Client: A methionine sits in a loop of this target, a zinc/iron-chelating domain-containing protein from Spirochaetota, with a leucine and a glutamate just before it. What suits such a mixed surface?

The target sequence is: MHELTQEEIITKLEKRDFKCQQCSRCCRKEPGIVMLTEEDFENARRNLEMTAKDFLSQCCREVYRDSETLVGLIEKKNYDCIFWSDGCIIYEDRPLQCRTFPFWPYLVEDDDAWFYEKNRCPGLNKPGTFTTEQKLDFYNKENDAVYKKWPAKN

The starting antibody Fv is: VH: QVQLVQSGAEVKKPGASVKVSCRASGYHKRIKNMHWVRQAPGQGLEWMGWSFSFLEKENYTQKFQGRVTLTTDTSINTAYMELSRLRPDDTAVYYCARLKPVSEDSPALDPWGQGTLVTVSS VL: QSVLTQPPSASGSPGQSVTISCTGTSNDVGDDNSVSWYQHHPGKAPKLMIYEVRKRPSGVPDRFSGSKSGNTASLTVSGLQAEDEADYYCNSEGSEDNYVFGGGTKLTVL

The two are predicted to dock like this:
């Protein structure tokens, strides 16, 4: 798979419609990995009024990616997001990954990935209100994200 | 300003249970956390544990294993501490306190409830 | 199992300064860990005086200050006043999500 030019990315974004159907399927019942940036970690733990130690130990797990150990959210036993409780309890401070969905680089760049994600999320290909500029902003934020590393052992 | 109002004093016999309530006012709709701290006569402050409204389990010191239940009812902004199989050395003032979010790994408990005296005597 | 060691008592005359120590380990007081300090008058709820080692909540006089060196945190009360007579507790988050208080220091204003 070759790296797309910015013009090719914009062309794909113009064809990628999305409108959230508020079905909660992205938060529920399927294995998934939500990685946290440093900002995501701080915003979520402050929203929940937790110390960094408590948030890390109670809400987070190690995520191995690209020779690094990163910080991701744990899931409940039924694969619901840990913050799902009749809605997202930190909705105002959702992680970047949750705020930018579905305009993630791998979903935007790969027509097959978008096609299969449509089966998981009924909001894909629904007429929405995001401009191409807004979609590109989501794409770039996710593409440029720097995820929090798991703390070294003390 | 957030205020924490606890239930009144209780007198219990050994082997009984006590349930102390802590109601938050001026707080947003759902309590996020509550910490519980006690002070026995002539002793210092002793942290007991915490509850977070979204977690399915409590975290508490091993000293209270099997005897403490820490819960929240977000519909009425109230947290509860239940201590079972009471002993005379459980006589103490029991405090609830909110953990304030901070930028470091520091417990910053503010505010505190007024305290609930639990007396366990035969 | 963390233990924070404080002197059991301290004293000073009005206008003087008193420093109360709180000694732990690199896992609770040292390194990047933070310490909070609480003032406790009998019959009242504890009051947060210092958090994040040196920060004061709104309404706490600047004669209360905090510091840390190695595995020892310190609370300094300058310009002692009669109302400062109380028990003072340090507190930190120990290992394995246990919160721990020091044994407490009874400050007497002579």
């Amino acid at each position: 798979m070759h790296e797309l030019t910015q013009e090719e990315i914009i062309t794909k974004l113009e064809k990628r419609d999305f409108k959230c159907q508020q079905c909660s399927r992205c938060c529920r019942k399927e294995p998934g990995i939500v990685m946290l940036t440093e900002e995501d970690f701080e915003n979520a733990r402050r929203n929940l009024e937790m110390t960094a130690k408590d948030f890390l130990s109670q809400c987070c797990r190690e995520v191995y990616r690209d020779s690094e150990t990163l910080v991701g959210l744990i899931e409940k036993k039924n694969y619901d997001c840990i913050f799902w409780s009749d809605g997202c309890i930190i909705y105002e401070d959702r992680p970047l990954q949750c705020r930018t969905f579905p305009f993630w680089p791998y979903l935007v760049e790969d027509d097959d990935a978008w096609f299969y994600e449509k089966n998981r999320c009924p909001g894909l290909n629904k007429p929405g209100t995001f401009t191409t500029e807004q979609k590109l902003d989501f794409y770039n934020k996710e593409n440029d994200a720097v995820y929090k590393k798991w703390p070294a052992k003390n | 300003q957030v205020q924490l109002v606890q239930s009144g004093a209780e007198v219990k016999k050994p082997g009984a249970s006590v349930k102390v309530s802590c109601r938050a006012s001026g707080y947003h709709k759902r309590i996020k956390n509550m910490h519980w701290v006690r002070q026995a006569p002539g002793q210092g402050l002793e942290w007991m544990g915490w509850s977070f409204s979204f977690l399915e389990k409590e975290n508490y010191t091993q000293k209270f294993q099997g005897r403490v239940t820490l819960t929240t009812d977000t519909s009425i902004n109230t947290a509860y501490m239940e201590l079972s199989r009471l002993r005379p050395d459980d006589t103490a003032v029991y405090y609830c306190a909110r953990l304030k979010p901070v930028s470091e790994d520091s417990p910053a408990l503010d505010p505190w409830g007024q305290g609930t005296l639990v007396t366990v005597s035969s | 199992q963390s233990v924070l060691t404080q002197p059991p008592s301290a004293s000073g005359s009005p206008g003087q300064s008193v420093t109360i120590s709180c000694t732990g380990t690199s896992n609770d007081v040292g390194d990047d860990n933070s310490v909070s300090w609480y003032q406790h008058h009998p019959g009242k709820a504890p009051k947060l005086m210092i958090y994040e080692v040196r920060k004061r909540p709104s309404g706490v006089p600047d004669r209360f200050s905090g510091s840390k060196s190695g595995n020892t945190a310190s609370l300094t009360v300058s310009g002692l006043q009669a109302e400062d007579e109380a028990d003072y507790y340090c507190n930190s988050e120990g290992s394995e999500d246990n919160y721990v208080f020091g044994g407490g220091t009874k400050l007497t204003v002579l």

Consultant: Every structure here is computed, as is every verdict on whether binding rises, falls or holds; nothing is measured. HC and LC mark the antibody's heavy and light chains, each numbered sequentially. Each variant is built on the best design so far, called the reference, and compared with it.

Client: True or false: HC Pro101Ala with Glu104Ser, both in CDR-H3, is predicted to bind less tightly than the starting design.

Consultant: False; it is predicted to bind more tightly and becomes the reference. HC Ala101 rests against target Glu49 as the proline does. Where HC Glu104 only grazes target Arg45, the serine packs against it and forms a main-chain hydrogen bond with target Ala52. Smaller residues may let the loop settle closer, but neither substitution can take the credit alone.

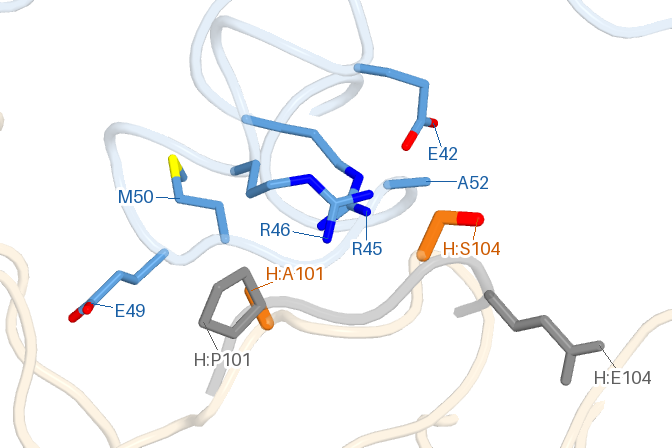
HC Pro101Ala and Glu104Ser near target Arg45, Glu49 and Ala52, with old side chains gray, new ones orange and target residues blue. The close-ups each come from a single predicted structure, whose polar contacts are dashed; the description keeps to bonds found in a majority of the models.

Client: Which direction does predicted binding move with HC Ser104Ala?

Consultant: Nowhere; it stays flat, and serine remains. Alanine keeps both the packing on target Arg45 and the backbone bond to Ala52, so the hydroxyl appears dispensable.

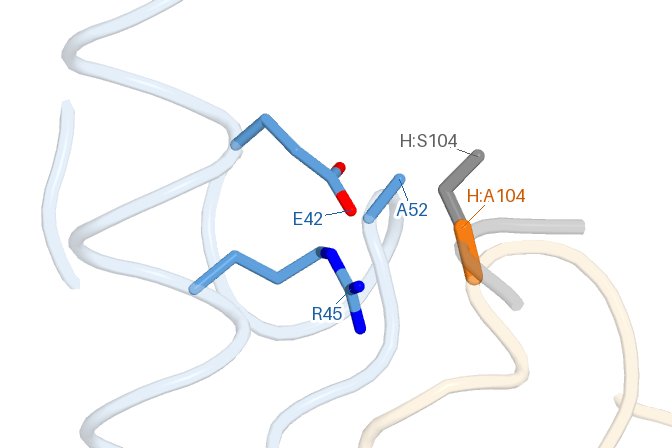
HC Ser104Ala beside target Glu42, Arg45 and Ala52.

Client: Label HC Phe54Gln, in CDR-H2, as a gain, a loss or neutral for binding.

Consultant: A predicted gain, and the new reference. The phenylalanine lies on a hydrophobic patch of target Leu48, Met50, Cys59, Phe83 and Ile89, whereas glutamine only brushes Leu48 and Ile89. Giving up such packing would usually hurt. However, neighbouring HC Leu55 leaves target Gln58 for Met50 and Phe83, so removing the ring may let the leucine cover the patch instead.

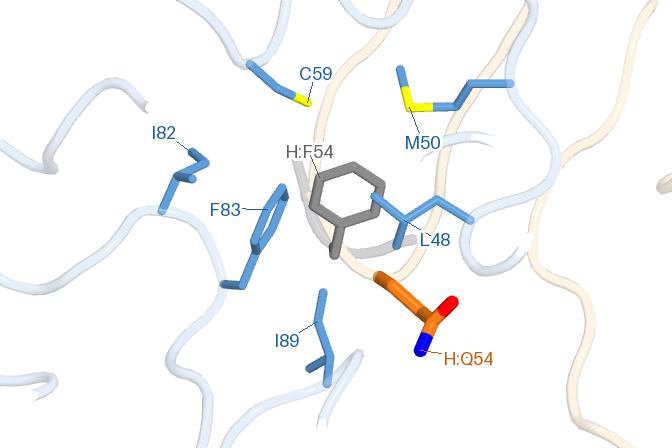
HC Phe54Gln with target Leu48, Met50, Phe83 and Ile89.

Client: True or false: LC Asp97His, in CDR-L3, weakens modelled binding.

Consultant: False; modelled binding is roughly equal, and the reference stands. The aspartate sits near the like charge of target Asp54 but hydrogen-bonds to target Ser57 and Gln58. Histidine instead leans on target Lys53 and Ser57. Relief from repulsion plausibly offsets the lost bonds.

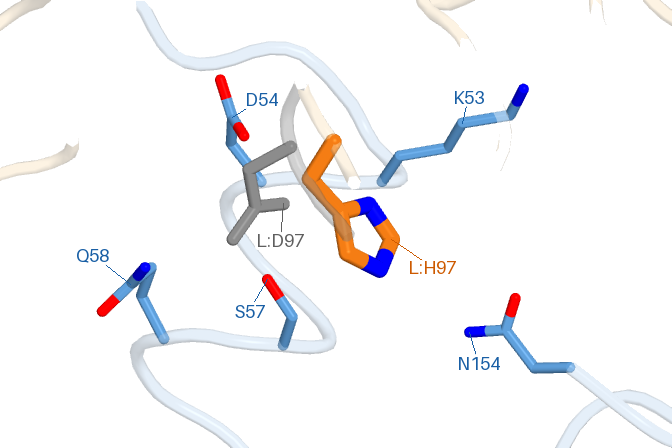
LC Asp97His among target Lys53, Asp54, Ser57 and Gln58.

Client: Which way does binding go with HC Trp50Tyr and Phe52Asn in CDR-H2?

Consultant: Downward, by prediction, so neither is kept. HC Trp50 spans target Asp54 and Gln58, while the smaller tyrosine reaches only Asp54. HC position 52 trades packing on target Met50 and Asp54 for a hydrogen bond to the Leu48 backbone. HC Asn33 also loses its bond to the backbone of target Glu49. Reduced nonpolar coverage may be the cost, though the two effects cannot be separated.

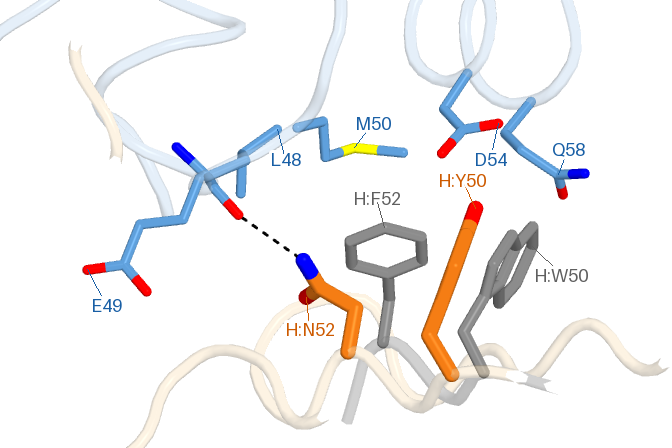
HC Trp50Tyr and Phe52Asn near target Leu48, Met50, Asp54 and Gln58.

Client: Gain, loss or neutral: HC Asp105Gly in CDR-H3 with LC Glu93Tyr in CDR-L3?

Consultant: A computed loss, and both are dropped. HC position 105 hardly meets the target either way. LC Glu93 packs against and hydrogen-bonds to target Thr51 and Lys53, despite the nearby negative charge of Asp54. Tyrosine bonds to that aspartate and still touches Lys53, but gives up Thr51. That may be a poor exchange, or the glycine may loosen CDR-H3.

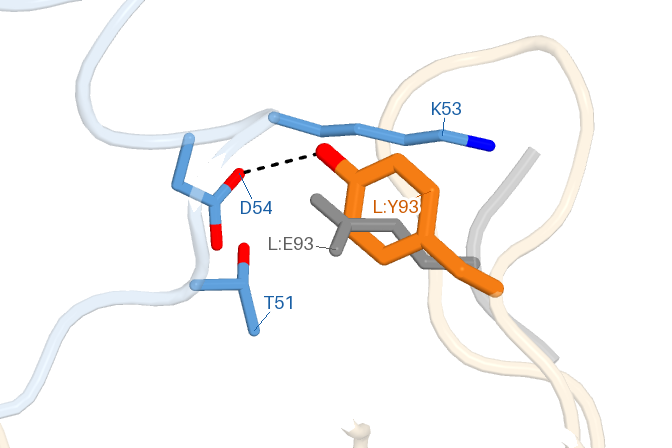
LC Glu93Tyr with target Thr51, Lys53 and Asp54.

Client: True or false: HC Phe52Leu is expected to bind less tightly than the reference.

Consultant: False; it is expected to bind more tightly, and it is carried forward. The phenylalanine contacts target Met50 and Asp54, while leucine settles on target Leu48. Nearby, HC Lys32 and Asn33 gain hydrogen bonds to the backbones of target Ile89 and Leu48, respectively, while shedding some contact with Glu49. A compact hydrophobic residue seems to fit here while letting CDR-H1 reach the target's main chain.

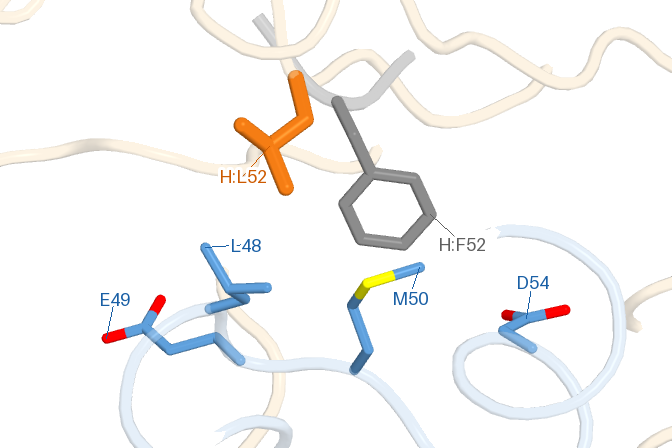
HC Phe52Leu beside target Leu48, Glu49, Met50 and Asp54.

Client: Where does binding move with HC Ala101Ser and Ser103Asn in CDR-H3?

Consultant: Nowhere in the prediction, so the reference holds. HC position 101 loses its backbone bond to target Arg45, while the backbone at 103 keeps its own and adds one to Arg46. The bond between HC Ser104 and target Ala52 also goes. This loop apparently tolerates several hydrogen-bonding arrangements.

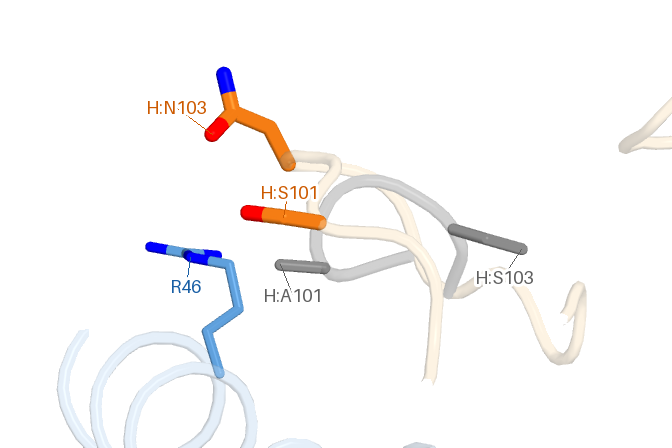
HC Ala101Ser and Ser103Asn near target Arg46, with the old binder laid onto the new pose.

Client: How would you label LC Gly94Ala in CDR-L3: gain, loss or neutral?

Consultant: Neutral, as modelled, and not adopted. Both residues merely skim target Lys53, so the added methyl has little to pack against. LC Asp97 picks up a hydrogen bond to target Ser57 without evident benefit.

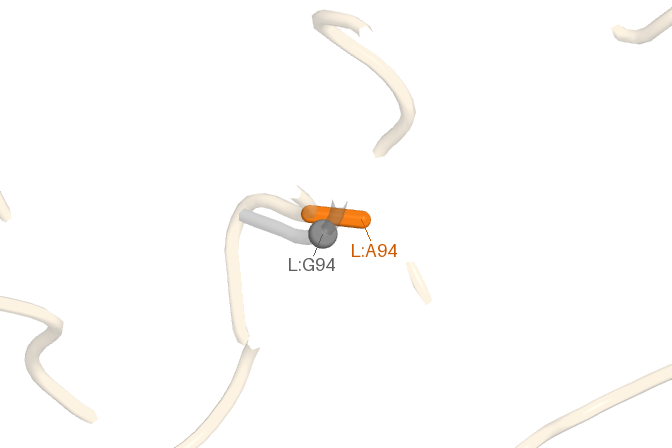
LC Gly94Ala, with no target residue close enough to be drawn.

Client: True or false: next door, LC Ser95Thr lowers predicted affinity.

Consultant: False; predicted affinity is about equal, and serine stays. Neither residue holds a lasting contact with the target, which probably explains why this conservative substitution matters so little.

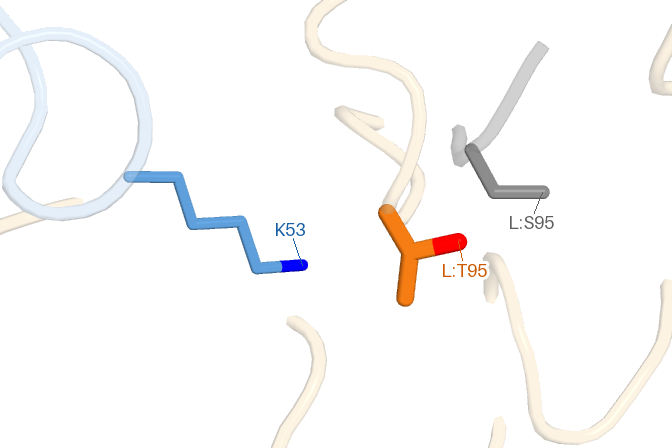
LC Ser95Thr with target Lys53.

Client: Which direction does binding take with HC Lys32Tyr and Asn33Arg in CDR-H1?

Consultant: Steeply downward in the model, and the pair is discarded. HC Lys32 hydrogen-bonds to target Asn47 and the Ile89 backbone, and HC Asn33 to the backbones of target Leu48 and Glu49. Tyrosine finds no stable partner, and arginine forms a salt bridge with target Asp54 instead. The binding pose shifts, and HC Trp50 loses target Met50 and Asp54. The salt bridge seems a poor replacement for that network.

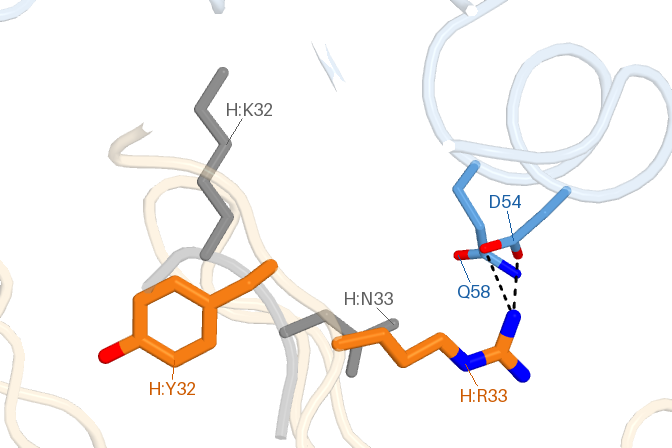
HC Lys32Tyr and Asn33Arg near target Asp54 and Gln58, with the old binder laid onto the new pose.

Client: Is HC Leu99Ala, in CDR-H3, a gain, a loss or neutral?

Consultant: A predicted loss, so leucine stays. It lies across target Glu49, Met50 and Thr51, whereas alanine scarcely reaches Glu49. New contacts elsewhere, including HC Arg98 against target Glu49, do not compensate. This single substitution suggests that the leucine's nonpolar bulk matters.

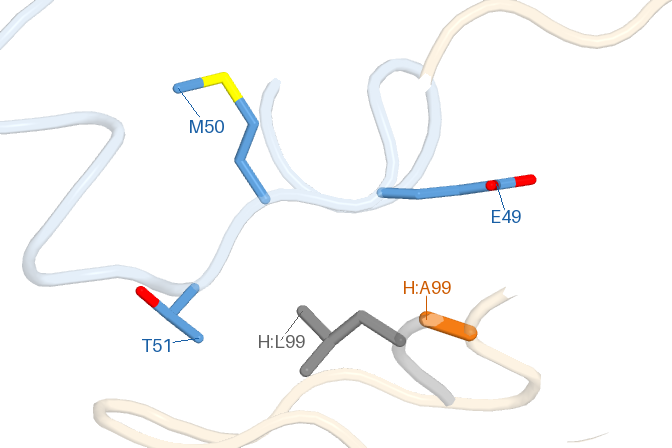
HC Leu99Ala facing target Glu49, Met50 and Thr51.

Client: True or false: HC Ser104Ala, now on the current reference, is computed to bind less tightly.

Consultant: False; computed binding is again roughly equal, and serine is retained. Either residue makes the main-chain bond to target Ala52, an interaction that needs no hydroxyl.

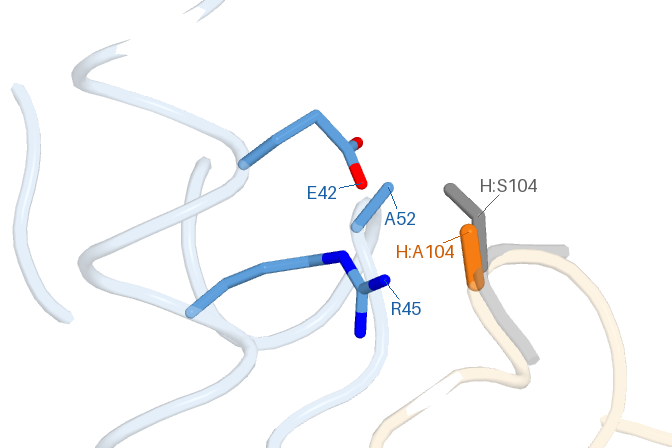
HC Ser104Ala near target Glu42, Arg45 and Ala52.

Client: Which way do HC Leu99Trp and Ser104Gly move binding?

Consultant: Downward, the prediction says, and neither is taken up. Tryptophan keeps target Glu49 and Thr51 but misses Met50. Glycine loses the bond to target Ala52, and HC Ser103 loses its bond to target Arg45. The ring may fit poorly, the glycine may make the loop too flexible, or both.

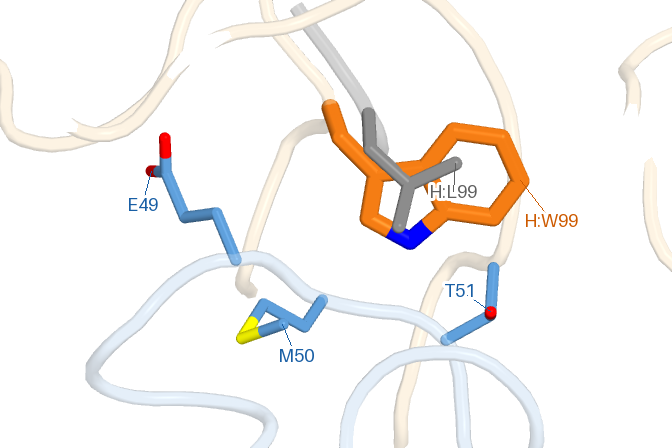
HC Leu99Trp with target Glu49, Met50 and Thr51.

Client: Label HC His28Thr in CDR-H1, together with HC Ala101Pro, as gain, loss or neutral.

Consultant: Neutral by computation, leaving the reference unchanged. HC position 28 has no consistent target contact with either residue. Restoring proline at 101 exchanges a backbone bond to target Arg45 for a glancing touch on Arg46, so alanine does not look essential in this setting.

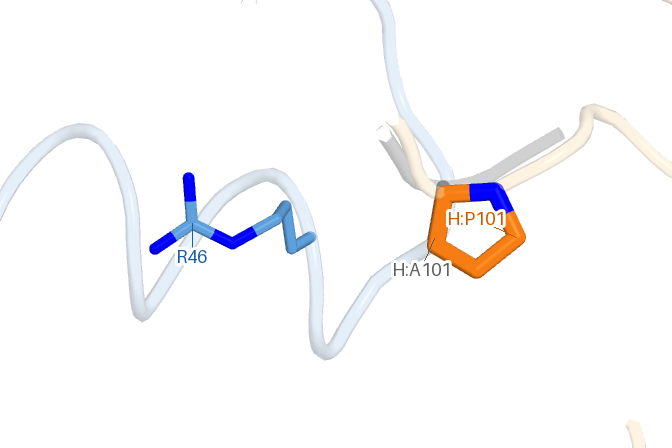
HC Ala101Pro beside target Arg46.

Client: True or false: HC Ser104Pro is predicted to bind less tightly than the reference.

Consultant: False; predicted binding is much the same, so serine remains. Proline keeps the backbone bond to target Ala52 and packs against Arg45, while HC Ser103 loses its bond to that arginine. Since proline has no amide hydrogen, the Ala52 bond presumably uses its carbonyl.

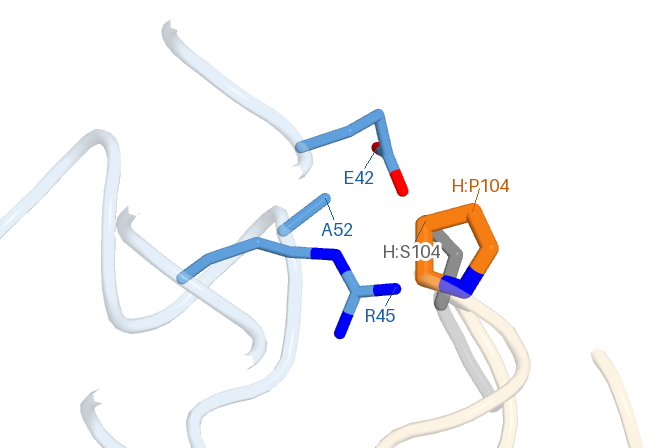
HC Ser104Pro with target Glu42, Arg45 and Ala52.

Client: In which direction does binding move with HC Lys32His in CDR-H1 and Val102Thr in CDR-H3?

Consultant: Downward, as modelled, so both are set aside. Histidine rests on target Leu48 but lacks the lysine's hydrogen bonds to Asn47 and Ile89, and HC Asn33 loses its bond to the Leu48 backbone. HC position 102 stays marginal, grazing target Arg46 instead of Arg45. The weakened CDR-H1 network is a plausible cause, though the threonine may contribute.

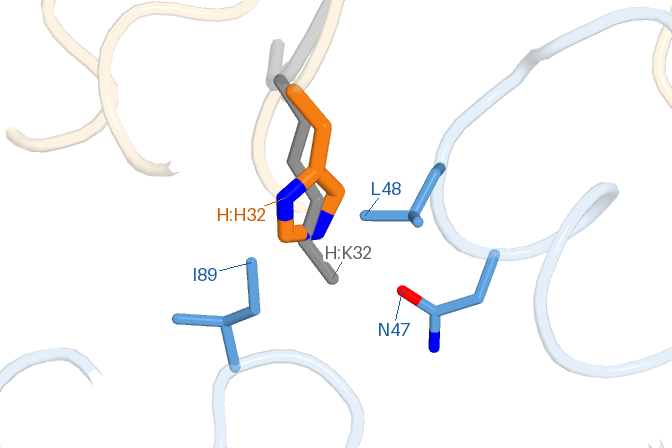
HC Lys32His near target Asn47, Leu48 and Ile89.

Client: Which design comes out best overall?

Consultant: The one carrying HC Phe52Leu, Phe54Gln, Pro101Ala and Glu104Ser, with the LC unchanged. It is predicted to bind far better than the starting design, with moderate confidence in the modelled interface.

Its sequence is: VH: QVQLVQSGAEVKKPGASVKVSCRASGYHKRIKNMHWVRQAPGQGLEWMGWSLSQLEKENYTQKFQGRVTLTTDTSINTAYMELSRLRPDDTAVYYCARLKAVSSDSPALDPWGQGTLVTVSS VL: QSVLTQPPSASGSPGQSVTISCTGTSNDVGDDNSVSWYQHHPGKAPKLMIYEVRKRPSGVPDRFSGSKSGNTASLTVSGLQAEDEADYYCNSEGSEDNYVFGGGTKLTVL

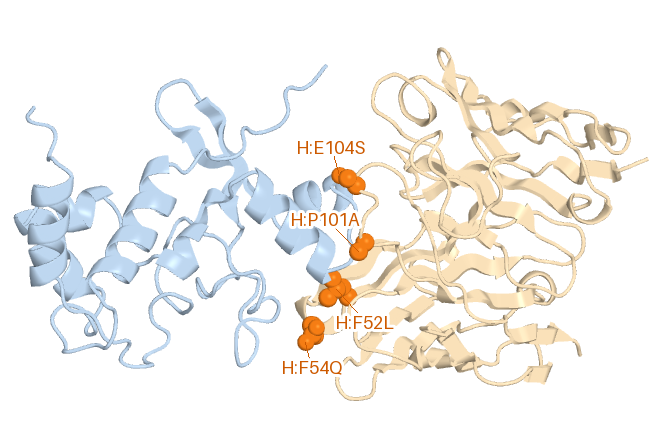
The whole final complex, with the target pale blue, the binder pale orange and the side chains that differ from the start as orange spheres.

Client: What does this target want from a binder, then?

Consultant: The predictions favor mid-sized aliphatic side chains on its nonpolar surfaces: HC Leu99 across target Glu49, Met50 and Thr51, HC Leu52 on target Leu48, and HC Leu55 on target Leu48, Ile82, Phe83 and Ile89. Beside these, HC position 54 does better as glutamine than as phenylalanine.

They also favor keeping the surrounding hydrogen bonds: HC Lys32 and Asn33 as donors to the target backbone, the broad ring of HC Trp50 at target Asp54, and LC Glu93 as an acceptor at target Thr51. The evidence for these comes from paired substitutions, so it is less specific. HC position 104 works largely through its backbone and accepts serine, alanine or proline, while HC 101 and 103 and LC 94, 95 and 97 tolerate the substitutions tried.

On these predictions, avoid shrinking HC Leu99, combining a bulky ring there with glycine at 104, or replacing the CDR-H1 donors with aromatic residues or arginine, even for a new salt bridge.